Mutational refinement of a minibinder against a PqqD family protein

The target was a PqqD family protein from an Ilumatobacteraceae bacterium.

Target sequence: MTAERRLPATMPRKRDQVMVAEFDTELVVLVPEHRQAHHLDDGLSLVLDSCDGETPTAQIVTEVTDGTGETVRDVERWLAGSIEVLHNLNMLEADAAWTSAD

Starting minibinder sequence: SLFRRKLEEYERVAADGSLSRKEMIRRLRAIGREAVDVLKAMPNQPPEDVARLIAYQQEFDAEYGKDVYGDMSLGARIIRNMRENGFPSNR

Co-folded model of the target and the binder:
């Protein structure tokens, strides 16, 4: 039994109400329920940009691994952690897998 | 407020019909980055002002994206930067 975060098979979907703009490689995001902007670093920005509800997470892992030379395990952990952060910022459509954030 | 003054400056430059395409790109990118820097330092800005900044940048990207980014997607540019600057979990 492990407490490790699990990577979903498919990227979650960004909420339609979230407003996004790109400044160089970073995103500025406005969530309707928040009174302030969220500035995302380049890593979180890549992940949110990939949140279309359709792309397999394995595809993102392969692209990042191939492009950076990092290990598959490290990229998977980073991707799972990044998705959890975006979920906690209320940027993603809800699904049952993410409602139990620890 | 400083943030709103940057938005107003952006609007004035965007309406300046005398600027060349290259100079328009240079000026608007600089103002946009300055506005983001203000927002990072003072994140509690009115939501309507943040929405306006977002709209301005979306309009900029629609007009000038090919001049500035070519055909590279945001993801491709980020992966290139990660290769050069280090993976986020290690920074």
């Amino acid at each position: 039994m492990t407490a490790e975060r699990r990577l979903p098979a498919t990227m979650p979907r960004k909420r339609d109400q979230v407003m996004v703009a790109e400044f160089d490689t970073e995103l500025v995001v406005l969530v309707p329920e928040h009174r302030q902007a969220h500035h995302l670093d380049d890593g979180l920005s890549l992940v949110l940009d990939s949140c279309d509800g359709e792309t397999p997470t394995a595809q993102i892992v392969t692209e990042v691994t191939d492009g950076t030379g990092e290990t598959v395990r490290d990229v998977e952990r980073w991707l799972a952690g990044s998705i959890e952060v975006l979920h906690n910022l209320n940027m993603l459509e809800a699904d049952a897998a993410w409602t139990s954030a620890d | 407020s400083l943030f709103r003054r940057k938005l107003e400056e952006y609007e004035r430059v965007a309406a300046d019909g005398s600027l060349s395409r290259k100079e328009m790109i240079r000026r608007l990118r600089a103002i946009g980055r300055e506005a983001v820097d203000v927002l990072k330092a003072m994140p509690n800005q009115p939501p309507e002002d943040v929405a306006r900044l977002i709209a301005y940048q979306q309009e900029f990207d629609a007009e000038y994206g090919k001049d500035v980014y070519g055909d590279m997607s945001l993801g491709a540019r980020i992966i290139r930067n990660m290769r050069e600057n280090g993976f986020p979990s290690n920074r």

Nothing was tested experimentally, and all structures and effects on binding are computational predictions.

In the first step, Arg83→Gln was predicted to weaken binding greatly. The arginine, in binder helix 4, had only grazed target Gly67 and Thr68, whereas glutamine lay against Gly67 and hydrogen-bonded to its backbone. These contacts did not explain the loss, although removing a positive charge near an acidic target may have contributed. The starting design remained the current lead.

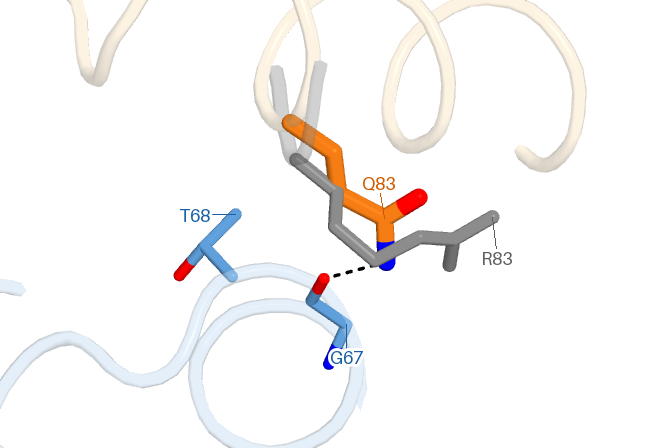
Arg83→Gln beside target Gly67 and Thr68, with the old side chain in gray, the new one in orange and target residues in blue. The close-ups each come from a single predicted structure, whose polar contacts are dashed; a bond that most other predictions lack is treated as absent in the text.

The Ala51→Lys/Tyr69→Leu variant was predicted to bind less tightly than the current lead and was set aside. In binder helix 3, lysine kept alanine's contact with target Met19 and added Leu30, while leucine lost tyrosine's faint contact with target Asp24. A charge against hydrophobic side chains may have been unfavorable, but the two mutations could not be separated.

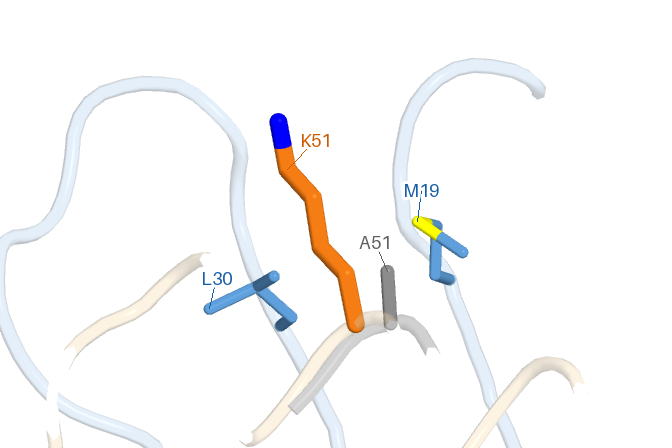
Ala51→Lys with target Met19 and Leu30.

Carrying Arg29→Lys/Ile78→Val, the binder was expected to bind better, and it became the current lead. Lysine in helix 2 gave up arginine's salt bridge to target Asp24. Valine in helix 4 still met target Thr25, Asp42 and Leu46 but no longer Ser45, which binder Leu74 now reached. Binder Arg91 lost its salt bridge to Asp42. The smaller valine may have let the helix seat better, though neither mutation could be credited alone.

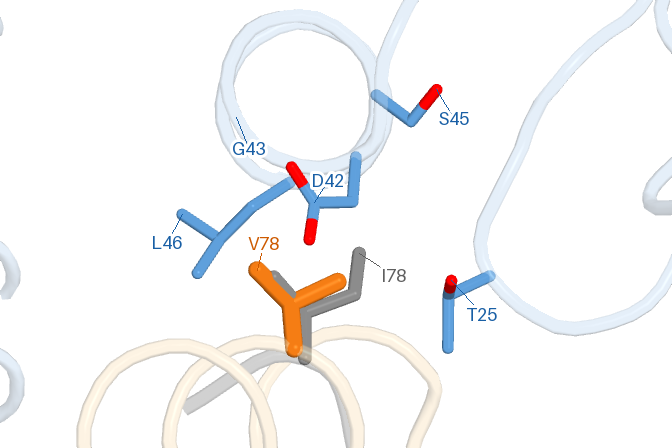
Ile78→Val with target Thr25, Asp42, Gly43, Ser45 and Leu46.

With Gln58→Phe, predicted binding was worse, and glutamine was retained. Its amide, in helix 3, had hydrogen-bonded to the backbone of target Val20. Phenylalanine merely rested against that residue, and binder Ile54 lost contact with it. This exposed stretch of strand seemed to favor a polar partner over an aromatic ring.

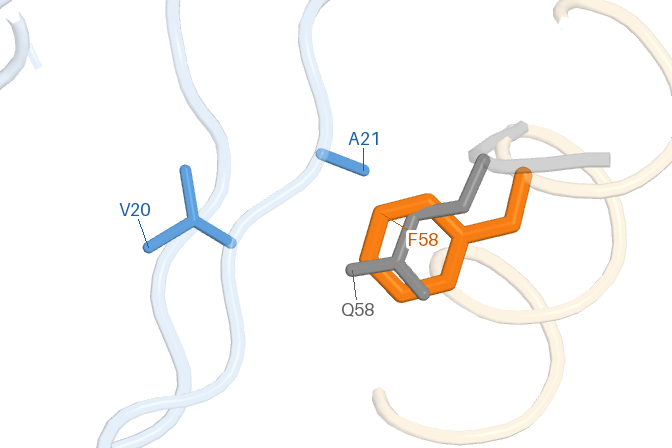
Gln58→Phe with target Val20 and Ala21.

Lys40→Ala left predicted binding essentially unchanged and was not adopted. Lysine in helix 2 had lain against target His39, which alanine scarcely reached, so that contact appeared to contribute little.

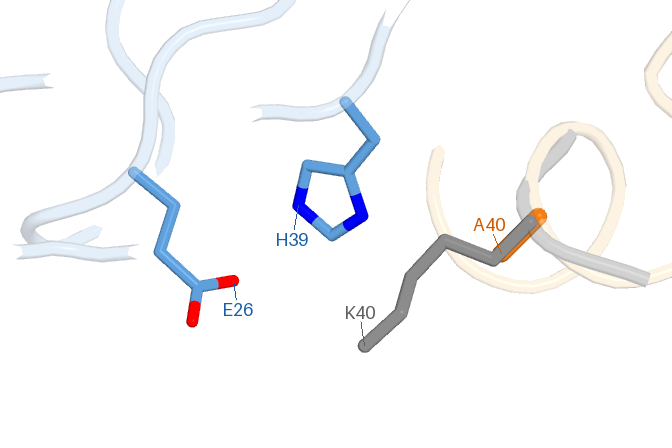
Lys40→Ala with target Glu26 and His39.

The Lys40→Leu/Arg77→Asn variant was predicted to bind far less tightly than the current lead and was discarded. Leucine preserved the contact with target His39. In helix 4, however, arginine had formed a salt bridge to target Glu22 and a hydrogen bond to the Asp24 backbone, whereas the short, neutral asparagine only brushed Thr25. Binder Ile54 also lost target Val28. Since position 40 had tolerated alanine, the loss of Arg77 was the likelier cause.

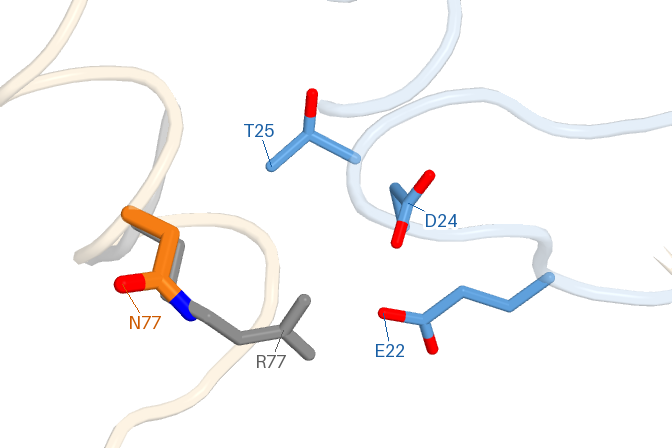
Arg77→Asn with target Glu22, Asp24 and Thr25.

Carrying Gly75→Leu, the binder was predicted to bind better and became the current lead. Glycine in helix 4 had hardly reached target Leu46, while leucine packed against both Leu46 and Glu63. Binder Arg83 also settled against target Gly67, although binder Pro47, Leu74 and Ile79 lost contact with target Arg35, Leu27 and Leu46, respectively. Leucine probably filled a vacant, partly hydrophobic space, and it also favors helices more than glycine does.

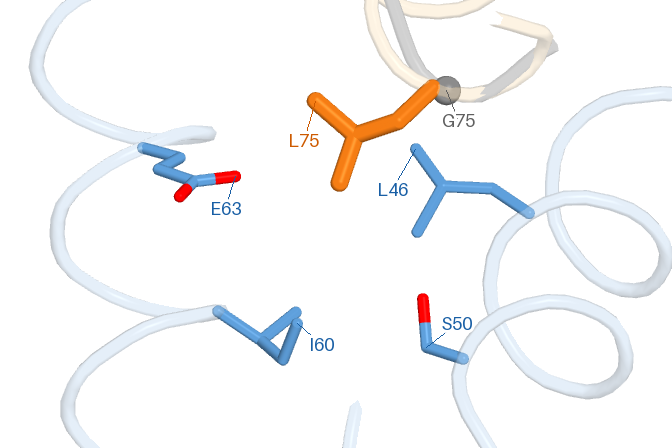
Gly75→Leu with target Leu46, Ser50, Ile60 and Glu63.

For Val78→Ile/Pro88→Gly, the prediction was much worse binding, and the pair was dropped. Isoleucine regained target Ser45, but glycine in the binder's terminal loop lost proline's contact with target Trp78. Binder Leu39 and Ile54 also parted from target Val28, and binder Val50 from target Ala37. Proline can both stiffen a loop and stack on tryptophan, so its removal plausibly mattered, though the isoleucine may have shared responsibility.

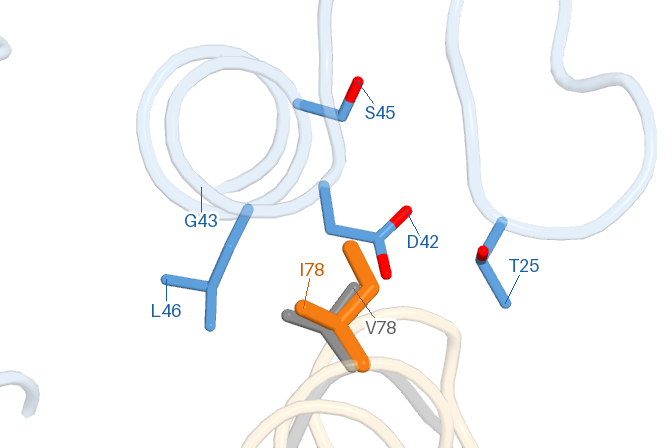
Val78→Ile with target Thr25, Asp42, Gly43, Ser45 and Leu46.

Asp61→Asn strengthened predicted binding and was carried into the current lead. Aspartate in helix 3 had placed a negative charge close to target Glu22, whereas asparagine hydrogen-bonded to that residue's backbone. Binder Tyr69 gained packing and a backbone hydrogen bond with target Asp24, while binder Leu39 lost target Val28 and binder Pro43 lost a backbone hydrogen bond to target Ala37. Replacing repulsion with a hydrogen bond was the simplest explanation for the gain.

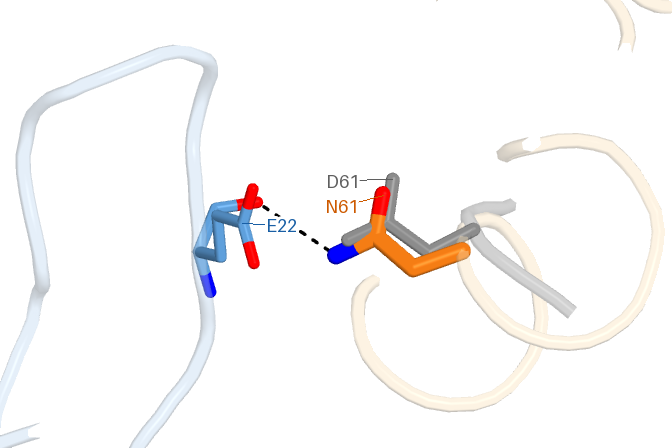
Asp61→Asn with target Glu22.

The Gln57→Leu variant was computed to bind about as tightly as the current lead and was not kept. Leucine in helix 3 maintained packing on target Ala21 and Phe23 but could not reproduce glutamine's hydrogen bond to the Glu22 backbone. Binder Arg33 and Gln58 gained contacts with target Phe23 and Ala21, respectively, as binder Leu53 and Ile54 lost Phe23 and Val20. These changes may have roughly cancelled.

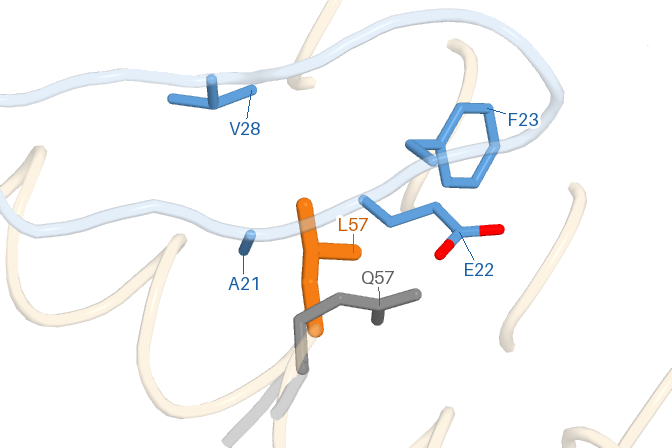
Gln57→Leu with target Ala21, Glu22, Phe23 and Val28.

Carrying Lys40→Asn, the binder was expected to bind like the current lead, which was retained. Lysine in this background formed a salt bridge to target Glu26, and asparagine traded it for a hydrogen bond to target His39, against which both residues packed. As with alanine, the position seemed permissive.

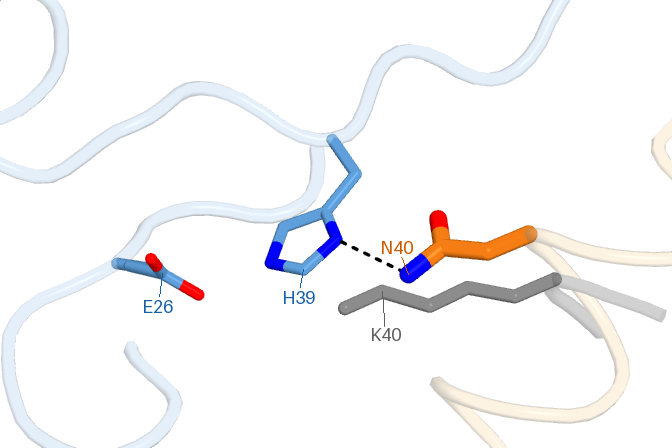
Lys40→Asn with target Glu26 and His39.

With Leu39→His, predicted binding was about the same, and leucine stayed. The new histidine in helix 2 preserved the packing on the target's own His39 and added a hydrogen bond to it, while binder Val36 lost target Val28. The added bond brought no evident net benefit.

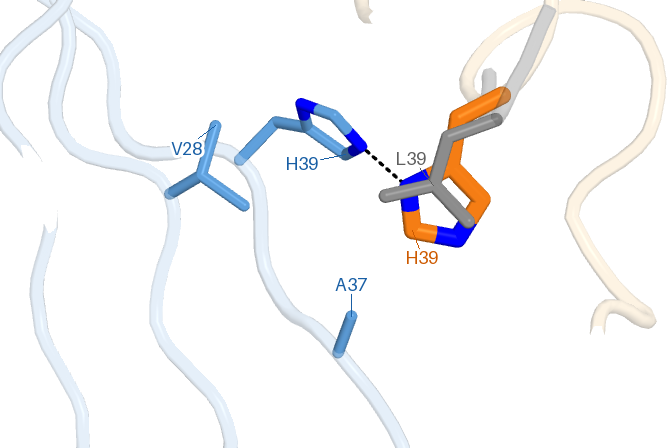
Binder Leu39→His with target Val28, Ala37 and His39.

Ile54→Val/Phe87→Tyr was predicted to weaken binding sharply and was rejected. In helix 3, valine kept target Met19 and Ala21 but lost Val20 and Leu30. In the terminal loop, phenylalanine had nestled against target Glu70, Val75 and Trp78, whereas tyrosine made no lasting contact. Binder Pro88 and Arg91 also lost target Trp78 and Asp42, respectively, although binder Leu39 regained target Val28. The added hydroxyl may have dislodged the loop, but packing suffered at both sites and either could have dominated.

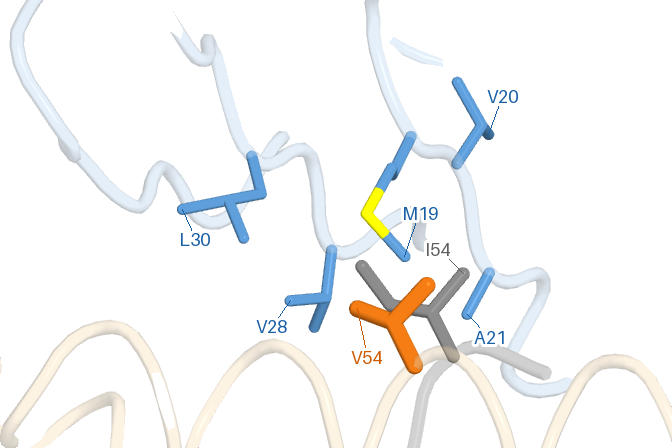
Ile54→Val with target Met19, Val20, Ala21, Val28 and Leu30.

The Leu74→Ile variant was predicted to bind about as tightly as the current lead and was not taken forward. Both isomers, in helix 4, contacted target Glu22, Thr25, Leu27 and Asp49, suggesting that aliphatic bulk mattered more here than the position of the branch.

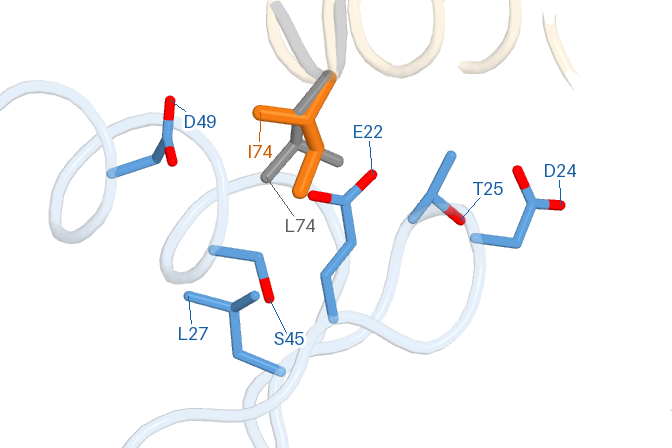
Leu74→Ile with target Glu22, Asp24, Thr25, Leu27, Ser45 and Asp49.

Carrying Asn61→Gln, the binder was modelled as binding like the current lead, so asparagine remained. The longer amide still hydrogen-bonded to target Glu22, though no longer to its backbone, and binder Tyr69 lost its packing on target Asp24. That both amides served equally supported the view that aspartate's charge had been the liability.

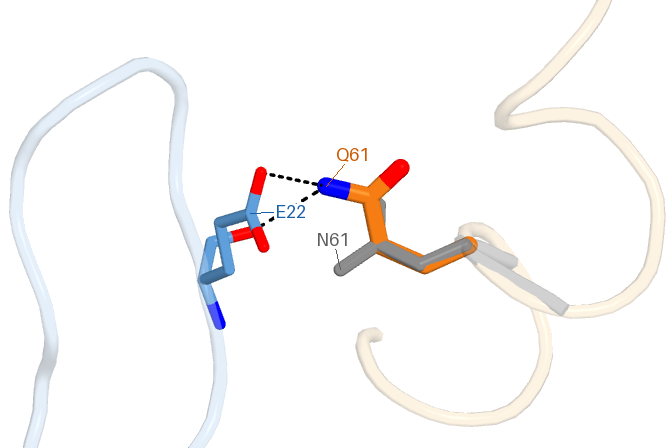
Asn61→Gln with target Glu22.

For Asn44→Phe/Arg77→Lys, predicted binding was far worse, and neither mutation was kept. In the loop after binder helix 2, asparagine had skimmed target Arg35, while phenylalanine lay against Gln36. Lysine kept arginine's salt bridges to target Glu22 and Asp24 and touched Thr25, but lost the hydrogen bond to the Asp24 backbone. Both replacements of Arg77 had thus lost this bond and fared poorly, hinting that charge alone was insufficient, although neither was examined singly.

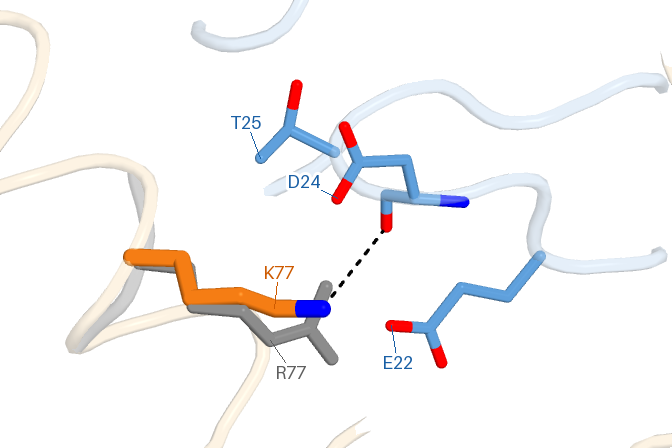
Arg77→Lys with target Glu22, Asp24 and Thr25.

The best design overall carried Arg29→Lys/Asp61→Asn/Gly75→Leu/Ile78→Val. It was predicted to bind far better than the starting design, and its interface was modelled with confidence.

Final minibinder sequence: SLFRRKLEEYERVAADGSLSRKEMIRRLKAIGREAVDVLKAMPNQPPEDVARLIAYQQEFNAEYGKDVYGDMSLLARVIRNMRENGFPSNR

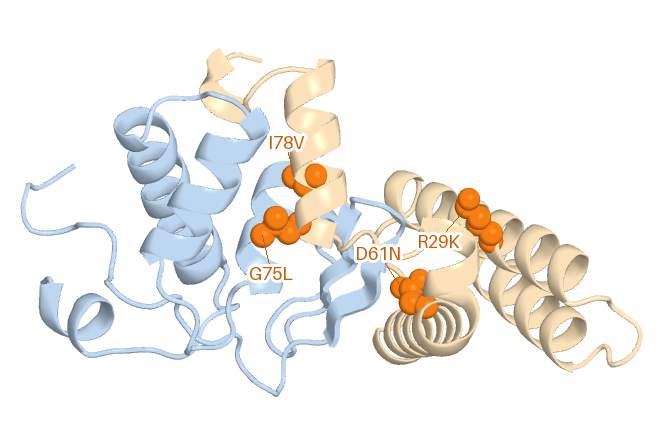
The whole final complex, with the target in pale blue, the binder in pale orange and side chains that differ from the start as orange spheres.

Taken together, the predictions favored a binder that combined hydrophobic packing with hydrogen bonds to the target's exposed backbone. Along the target strands, binder Ile54 covered Met19, Val20, Ala21 and Leu30, and binder Gln58 bonded to the Val20 backbone. At the acidic turn around target Glu22 and Asp24, a neutral amide was preferred at binder position 61, and arginine appeared best suited to position 77. Against the target helices, the favored binder residues were leucine or isoleucine at 74, leucine at 75 and, less certainly, valine at 78. Arginine was preferred over glutamine at binder position 83, and binder Phe87 and Pro88 appeared to anchor the terminal loop on target Trp78. Binder positions 39, 40 and 57 tolerated the single substitutions tried.

The predictions most clearly disfavored a negative charge beside target Glu22, phenylalanine at binder position 58, glycine at 75 and glutamine at 83. On the weaker evidence of paired mutations, they also argued against placing lysine at 51, shortening Ile54, or replacing Arg77, Phe87 or Pro88, even with chemically similar residues.